Student: What is the target?

Tutor: A methyltransferase from Lactobacillales. Its site combines an exposed strand edge, an aromatic surface beside it, and a pocket with acidic residues.

Student: The target sequence is: MTENQQQYDVFADVYEILFDDSLYLSWFTFATETMQAFDKFIEGQDYWLDLGAGGGQFAILMAQAGYPIKGLDLSEKMVAAAKANAKEAKLDLEFWQDDMTTFELRDQAAVISCFCDTFNYLADANAVKTTFTHIYQQLQDGGIFMFDVHSIHQINDIYPETSFVVEWDDAVFTWTSDQFRGENTIDHTINVFVQNTDDNNYQRFEEMHYEQTLPIEAYQEILTQVGFKNIRVTADFGQDAPDESSKRIFFSAQK

The starting minibinder is: MRRRLRVVVLATGEEVEPSDEREMLLTGLFDRLLGTEDIREIRIILELFRAVIEGFAERQRAR

Structure prediction before any mutation:
Amino acid sequence: MTENQQQYDVFADVYEILFDDSLYLSWFTFATETMQAFDKFIEGQDYWLDLGAGGGQFAILMAQAGYPIKGLDLSEKMVAAAKANAKEAKLDLEFWQDDMTTFELRDQAAVISCFCDTFNYLADANAVKTTFTHIYQQLQDGGIFMFDVHSIHQINDIYPETSFVVEWDDAVFTWTSDQFRGENTIDHTINVFVQNTDDNNYQRFEEMHYEQTLPIEAYQEILTQVGFKNIRVTADFGQDAPDESSKRIFFSAQK
Amino acid sequence: MRRRLRVVVLATGEEVEPSDEREMLLTGLFDRLLGTEDIREIRIILELFRAVIEGFAERQRAR
């Protein structure tokens, strides 16, 4: 065992606790409570489709609870990871590479989910409406659509005030957030600098994230215009209606 | 191995002094961030990272 492995054992224990099922348990709980609220069951050959499934962690939790679930992600690397994770969990789950805005299903899904503010990466309200129209077409009659977005409060009030720098002896992480594109948008600039182990130089990694959001009423109007009914709106993994302090808004609706 | 942690909130210039446990949390989240290309996971990690930092800043100001 190398010295580096021994040093990371303590952090791996803490890290495993932080990133055990707890990262996705809140979305799992929301999803199962939403199925109960709609009195929705998946029977026969029907299935649940998770859009932007990533490494499949949410889908694996749902499958362990007995839901017939599939996933898609734009990243081939993530799809490969999801398949490996499902195999390790002794599950035979279908994951494939596809675009959530244009995918085509042979058979319509009974439930479609898209979690973790994924729709905030769409360009504007028209892109949201086009995407929701497509998702509606891929759902069965009586099918359930679930998603979450960042609130106006999160985008306009919280993100611009929370830029920061974190320094370690051998690394620097910076996260700045600005509304260069105007109200209801946020531009995140994230830089990571990691010192090389064999010299004093740093490797730099940069990520840019561009988010926009809409008022709750605008999302509700889009859902209605598309044809969804029985629209339910909650916040921050709770069962209560959102208020002015809500950060993450959850929507669910029926075709 | 990372030994020393310093946090500065840029909007206020406030320097935050995390506890030993919170230093381990931030370091663990940072290491996880470096090890993933999953955008969903990146977003979750970033939200947790910010929440830990905001909690430090609030407690420091209350003193």
């Amino acid at each position: 065992m190398t010295e580096n492995q021994q040093q990371y054992d303590v952090f791996a224990d803490v890290y495993e606790i932080l990133f055990d099922d707890s990262l996705y348990l809140s979305w799992f709980t929301f999803a199962t409570e939403t199925m109960q609220a709609f009195d929705k069951f998946i029977e026969g050959q029907d299935y649940w489709l998770d859009l932007g499934a990533g490494g499949g962690q949410f889908a694996i939790l749902m499958a362990q609870a007995g839901y017939p679930i599939k996933g898609l992600d734009l990243s081939e690397k993530m799809v490969a990871a999801a398949k490996a994770n499902a195999k390790e969990a002794k599950l035979d789950l279908e994951f494939w590479q596809d675009d959530m805005t244009t995918f085509e299903l042979r058979d319509q899904a009974a439930v479609i989910s898209c979690f973790c503010d994924t729709f905030n990466y769409l360009a504007d309200a028209n892109a949201v409406k086009t995407t929701f129209t497509h998702i509606y077409q891929q759902l069965q009659d009586g099918g359930i659509f679930m998603f979450d977005v960042h609130s106006i409060h999160q985008i306009n009030d919280i993100y611009p005030e929370t830029s920061f720098v974190v320094e370690w002896d051998d690394a620097v992480f910076t996260w700045t957030s600005d509304q260069f594109r105007g109200e209801n948008t946020i531009d995140h600039t994230i830089n990571v600098f990691v010192q090389n182990t064999d010299d004093n130089n740093y490797q730099r990694f940069e990520e840019m994230h561009y988010e926009q959001t809409l008022p709750i009423e605008a999302y509700q109007e889009i859902l209605t215009q598309v044809g969804f009914k029985n629209i339910r709106v909650t916040a921050d993994f709770g069962q209560d209606a959102p208020d002015e302090s809500s950060k993450r808004i959850f929507f669910s609706a029926q075709k | 191995m990372r030994r020393r942690l310093r946090v500065v909130v840029l909007a206020t210039g406030e320097e935050v002094e995390p506890s030993d446990e919170r230093e381990m949390l931030l370091t663990g989240l940072f290491d996880r961030l470096l090890g993933t290309e999953d955008i969903r996971e990146i977003r979750i990690i970033l939200e947790l990272f910010r929440a830990v930092i905001e909690g430090f800043a609030e407690r420091q100001r209350a003193r």

How do they meet?

Tutor: The binder's strand pairs with target residues Ser163 to Glu167, while its two helices cover the aromatic surface and reach into the pocket. All structures and mutation effects here are computed, not measured. Each candidate is compared with the reference, the best design so far.

Student: What does L5R+R43M do to the binder?

Tutor: Predicted affinity is essentially unchanged, so the starting design remains the reference. Arg5, in a loop, gains a salt bridge to target Asp169, but binder Arg4 loses its own. In the second helix, Met43 trades arginine's polar contacts, including target Asp117, for packing against target His188. Gains and losses may cancel.

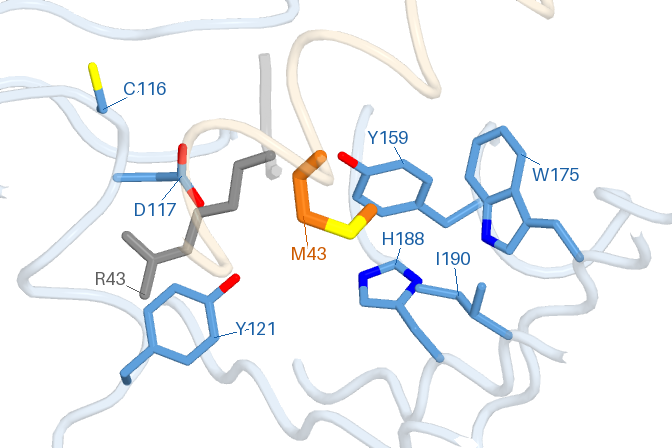
R43M near target Asp117, Tyr121 and His188, with the old side chain gray, the new one orange and target residues blue. Each close-up shows one of several predicted models, with close polar atoms joined by dashes; the text counts only contacts that most of the models share.

Student: And L5V+V9L?

Tutor: This candidate ranks higher and becomes the reference. The smaller Val5 keeps target Trp168 but loses Val166, while strand residue 9 still only grazes target Ser163 and Phe164. Binder Arg50 gains a hydrogen bond to target Thr162. The contacts offer no clear explanation, and neither mutation can be credited alone.

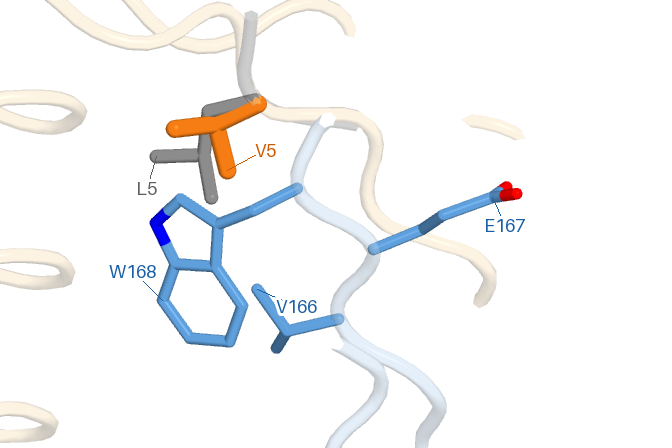
L5V beside target Val166, Glu167 and Trp168.

Student: What about V7M+E41T?

Tutor: It ranks about level, and the reference stays. On the strand, Met7 rests against target Val166 as valine does. In the second helix, Thr41 exchanges packing on target Leu23 for hydrogen bonds to Tyr24 and Gln57, with no apparent net benefit.

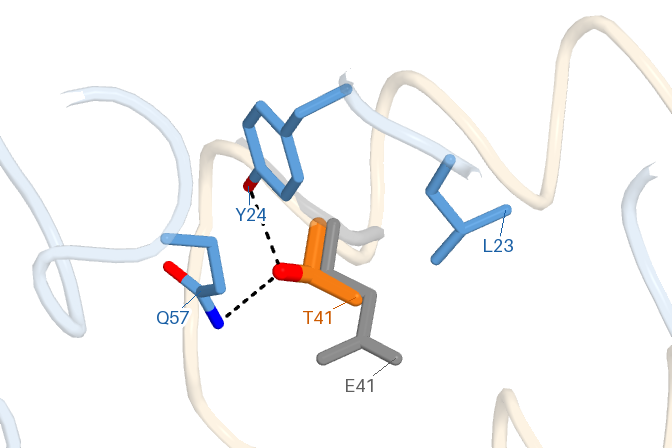
E41T with target Leu23, Tyr24 and Gln57.

Student: How does R59T fare?

Tutor: The calculation has no real preference, so Arg59 stays. Near the second helix's end, threonine turns a glancing contact with target Gln7 into a hydrogen bond. Such a peripheral bond may be worth little more than one to water.

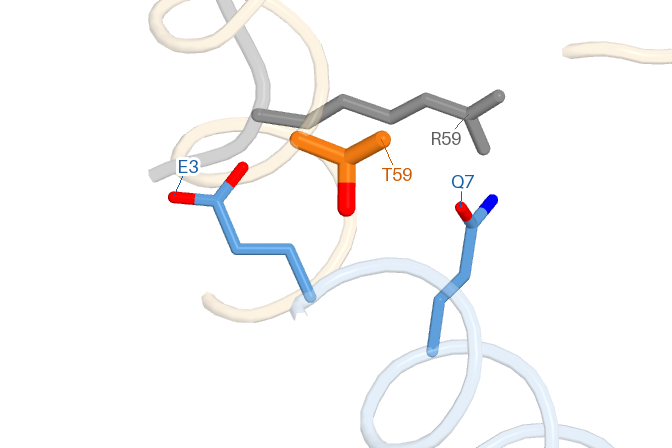
R59T near target Glu3 and Gln7.

Student: What happens with E54F?

Tutor: Predicted affinity increases, and this mutation joins the reference. Glu54, in the second helix, touches target Thr162 and forms a salt bridge with Lys247. Phenylalanine gives up that bridge, keeps Thr162 and adds target Phe164. Covering that aromatic ring probably outweighs the charge pair.

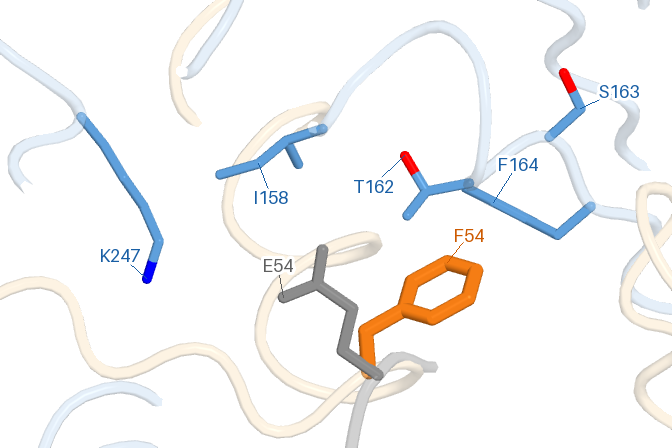
E54F with target Thr162, Phe164 and Lys247.

Student: And next door, I53D?

Tutor: It is strongly disfavored by the calculation and is discarded. Ile53 lies against target Phe164. With aspartate, no reliable binding arrangement emerges, so its contacts are unknown. Burying a charge against a nonpolar surface is a plausible cause.

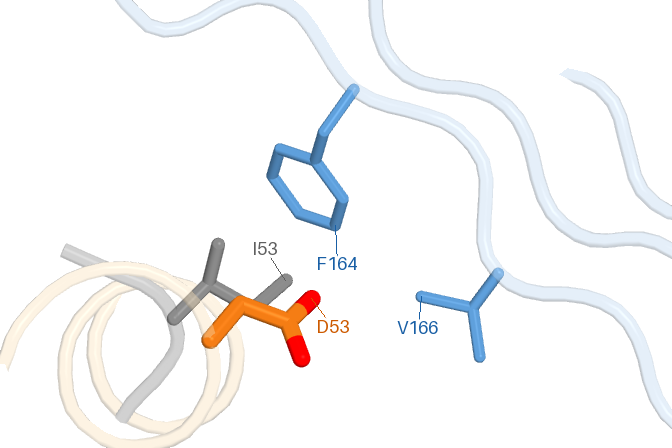
I53D beside target Phe164 and Val166.

Student: What does R50E do?

Tutor: Predicted affinity hardly moves, and the reference is unchanged. Arg50, in the second helix, hydrogen-bonds to target Thr162 and packs against Tyr159 and Trp175; glutamate only brushes them. Binder Glu47 gains a salt bridge to target Arg248, which may compensate.

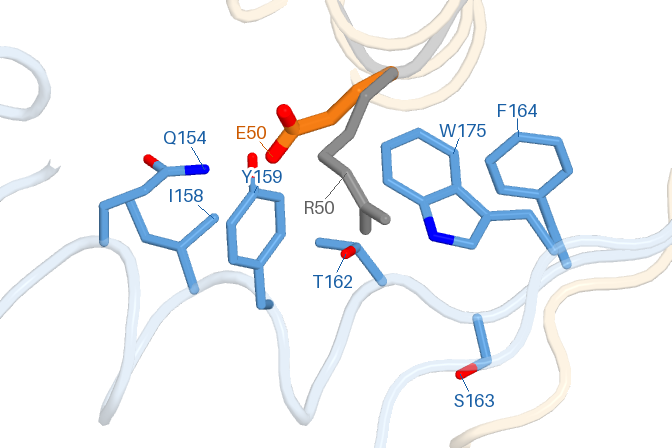
R50E near target Tyr159, Thr162 and Trp175.

Student: How about F54S?

Tutor: That is expected to reduce affinity, so Phe54 stays. Serine loses target Phe164 and scarcely reaches Thr162. Since phenylalanine outranks both glutamate and serine, its large nonpolar surface seems to be what helps.

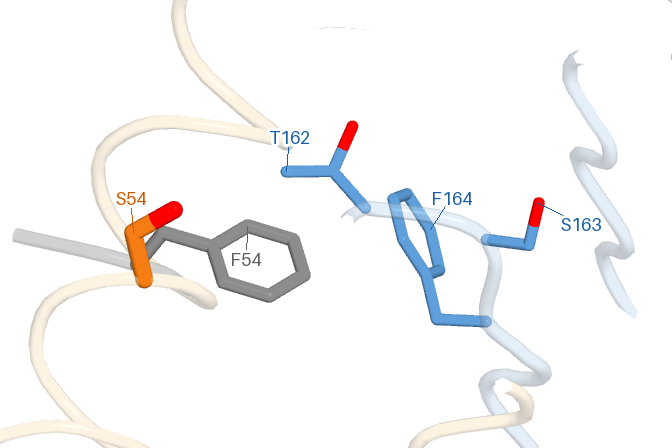
F54S with target Thr162, Ser163 and Phe164.

Student: And R3E+F30A?

Tutor: The pair ranks far lower and is dropped. Loop residue 3 loses target Trp168 and a salt bridge to Asp170, placing a negative charge near Asp169 instead. In the first helix, Phe30 contacts target Trp168, Ala171, Phe173 and Val192, whereas alanine retains only Trp168. Repulsion, lost packing or both could be responsible.

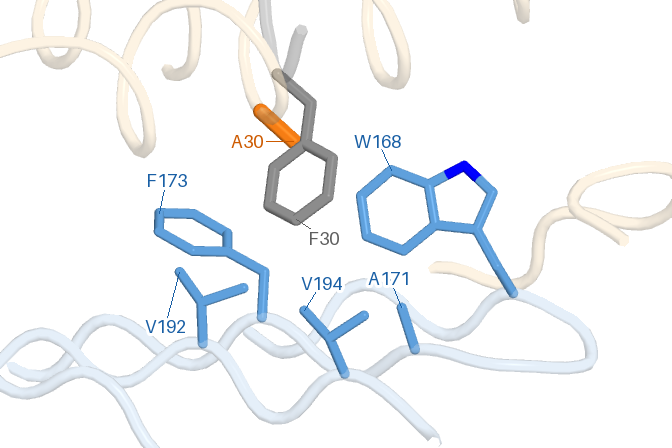
F30A among target Trp168, Ala171, Phe173 and Val192.

Student: What about R6P?

Tutor: It is predicted to destabilize the complex greatly, so Arg6 stays. This strand arginine holds target Glu167 through both a backbone hydrogen bond and a salt bridge. Proline, with no amide hydrogen or charge, makes neither. Binder Val7 and Leu10 also lose packing, suggesting a disturbed strand.

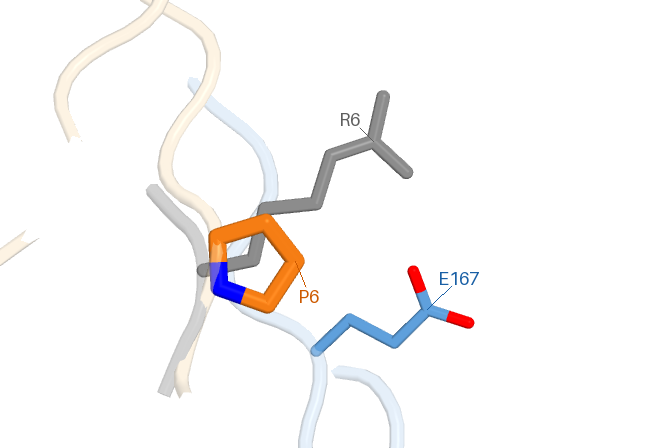
R6P opposite target Glu167.

Student: How does L33Q+G55H compare?

Tutor: Predicted affinity decreases sharply, and neither mutation is kept. In the first helix, polar Gln33 loses leucine's contact with target Phe173. In the second, His55 packs against target Gln7 and Phe11, where glycine has little contact. Lost hydrophobic packing or crowding could explain it, but the pair cannot distinguish them.

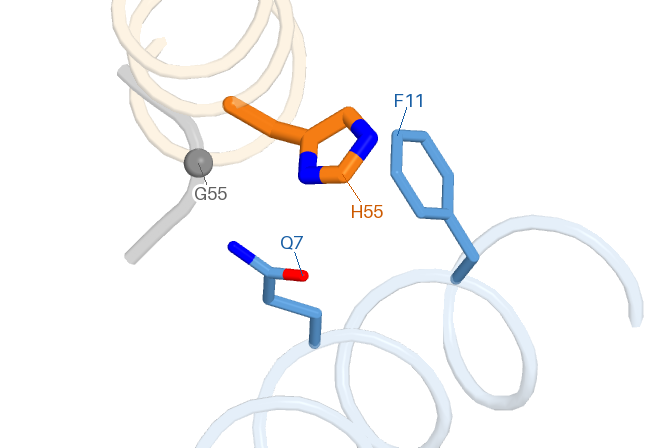
G55H beside target Gln7 and Phe11.

Student: And R22M+L26V?

Tutor: The calculation favors this candidate, making it the reference. Both positions are in the first helix. Residue 22 loses target Phe11 and has no consistent partner, while Val26 settles against target Trp168, which leucine only skims. Binder Glu21 also gains a hydrogen bond to target Tyr15. The helix may sit better, though neither mutation is isolated.

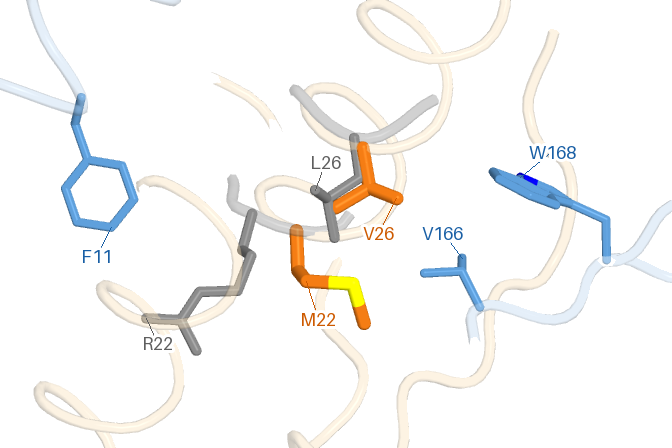
L26V and R22M with target Phe11, Val166 and Trp168.

Student: What does L10F do?

Tutor: It ranks lower, so Leu10 stays. Just past the strand, phenylalanine keeps leucine's backbone bond to target Ser163 and its packing along Ser163 to Val165, and adds Thr176. The contacts do not explain the decline.

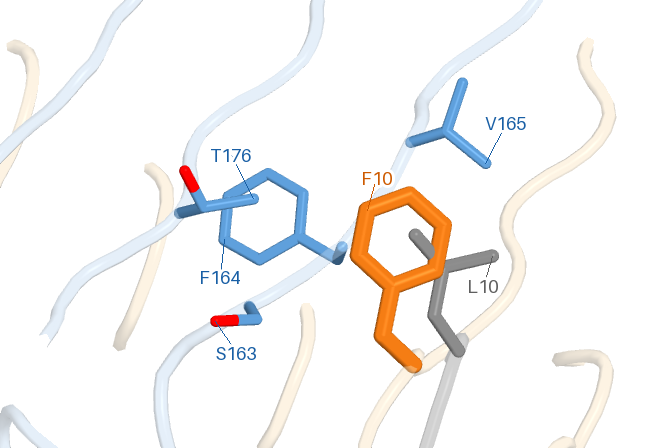
L10F with target Ser163, Phe164, Val165 and Thr176.

Student: How about I39M?

Tutor: No appreciable change in affinity is expected, and the reference holds. Ile39, early in the second helix, has no persistent target contact, and methionine merely grazes target Glu207 and His209, probably too lightly to matter.

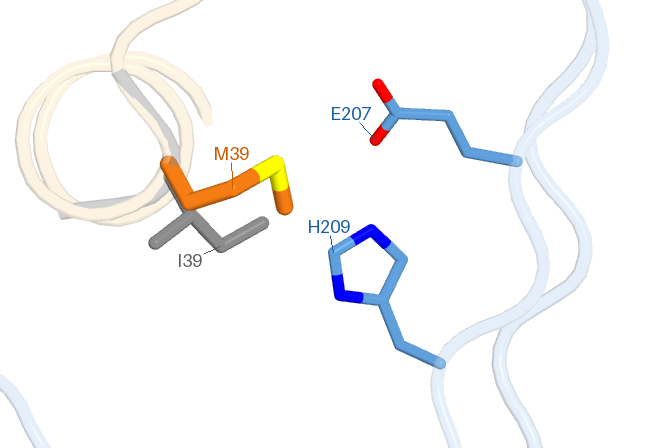
I39M near target Glu207 and His209.

Student: And I53M?

Tutor: The calculation disfavors it, so Ile53 remains. Methionine keeps target Phe164 and adds Val166, while binder Leu48 loses target Ile17. With aspartate faring much worse, this position appears to need a nonpolar side chain, preferably compact and branched.

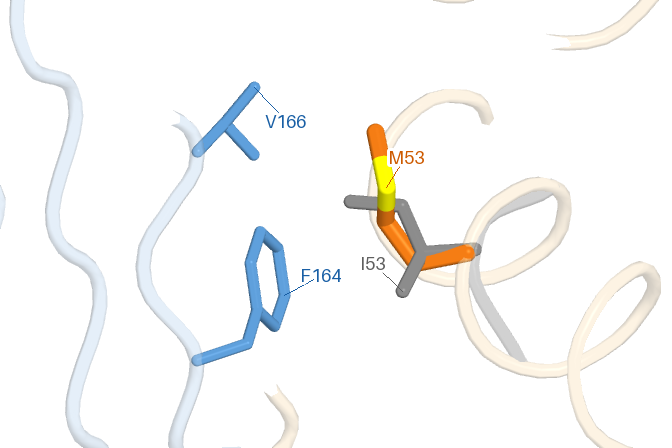
I53M beside target Phe164 and Val166.

Student: What about E47R+A51K?

Tutor: Predicted affinity decreases, and the pair is set aside. Both second-helix residues form salt bridges with target Asp13, and Lys51 adds contacts with target Val10 and Phe11, where alanine only brushes Val10. However, Arg47 loses glutamate's hydrogen bond to target His150 and faces Arg248 with a like charge instead of a salt bridge. That may outweigh the gains, though Lys51 could also contribute.

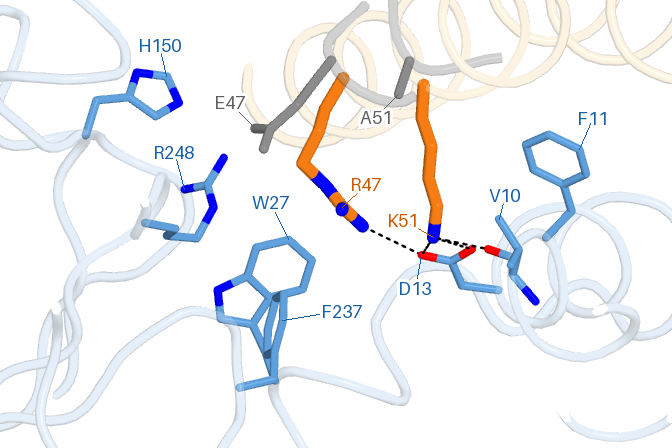
E47R and A51K with target Asp13, His150 and Arg248.

Student: Which design ranks best overall?

Tutor: The one carrying L5V+V9L+R22M+L26V+E54F, which ranks far higher than the start and has a confidently predicted interface.

Its sequence is: MRRRVRVVLLATGEEVEPSDEMEMLVTGLFDRLLGTEDIREIRIILELFRAVIFGFAERQRAR

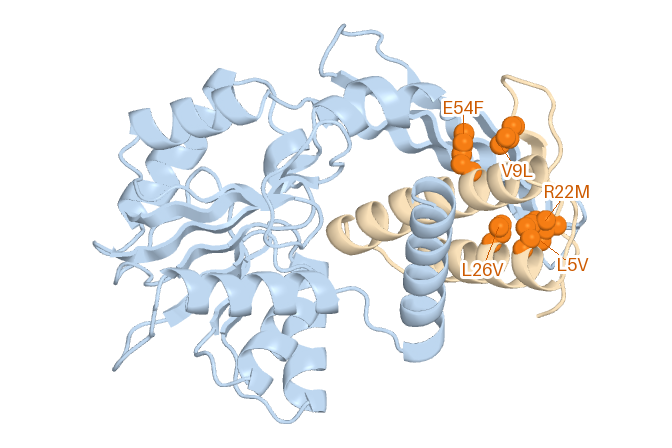
The final complex, with the target pale blue, the binder pale orange and side chains that differ from the start as orange spheres.

Student: So what does this target want from a binder?

Tutor: The predictions favor intact backbone pairing through binder residues 6, 8 and 10, with Arg6 facing target Glu167. They favor nonpolar cover for the target's aromatics: binder Ile53 and Phe54 on Phe164 and, judging from paired mutations, Val5 and Val26 on Trp168, and Phe30 and Leu33 on Phe173. Binder Arg3 and Glu47 complement target Asp170 and Arg248, while Arg40 meets target Asp50, although its contribution is untested.

They argue against proline at binder position 6, aspartate at 53, a small polar residue at 54, and probably reversing those complementary charges. Extra contacts alone are not enough: Phe10 and Met53 both touch more of the target, yet rank lower.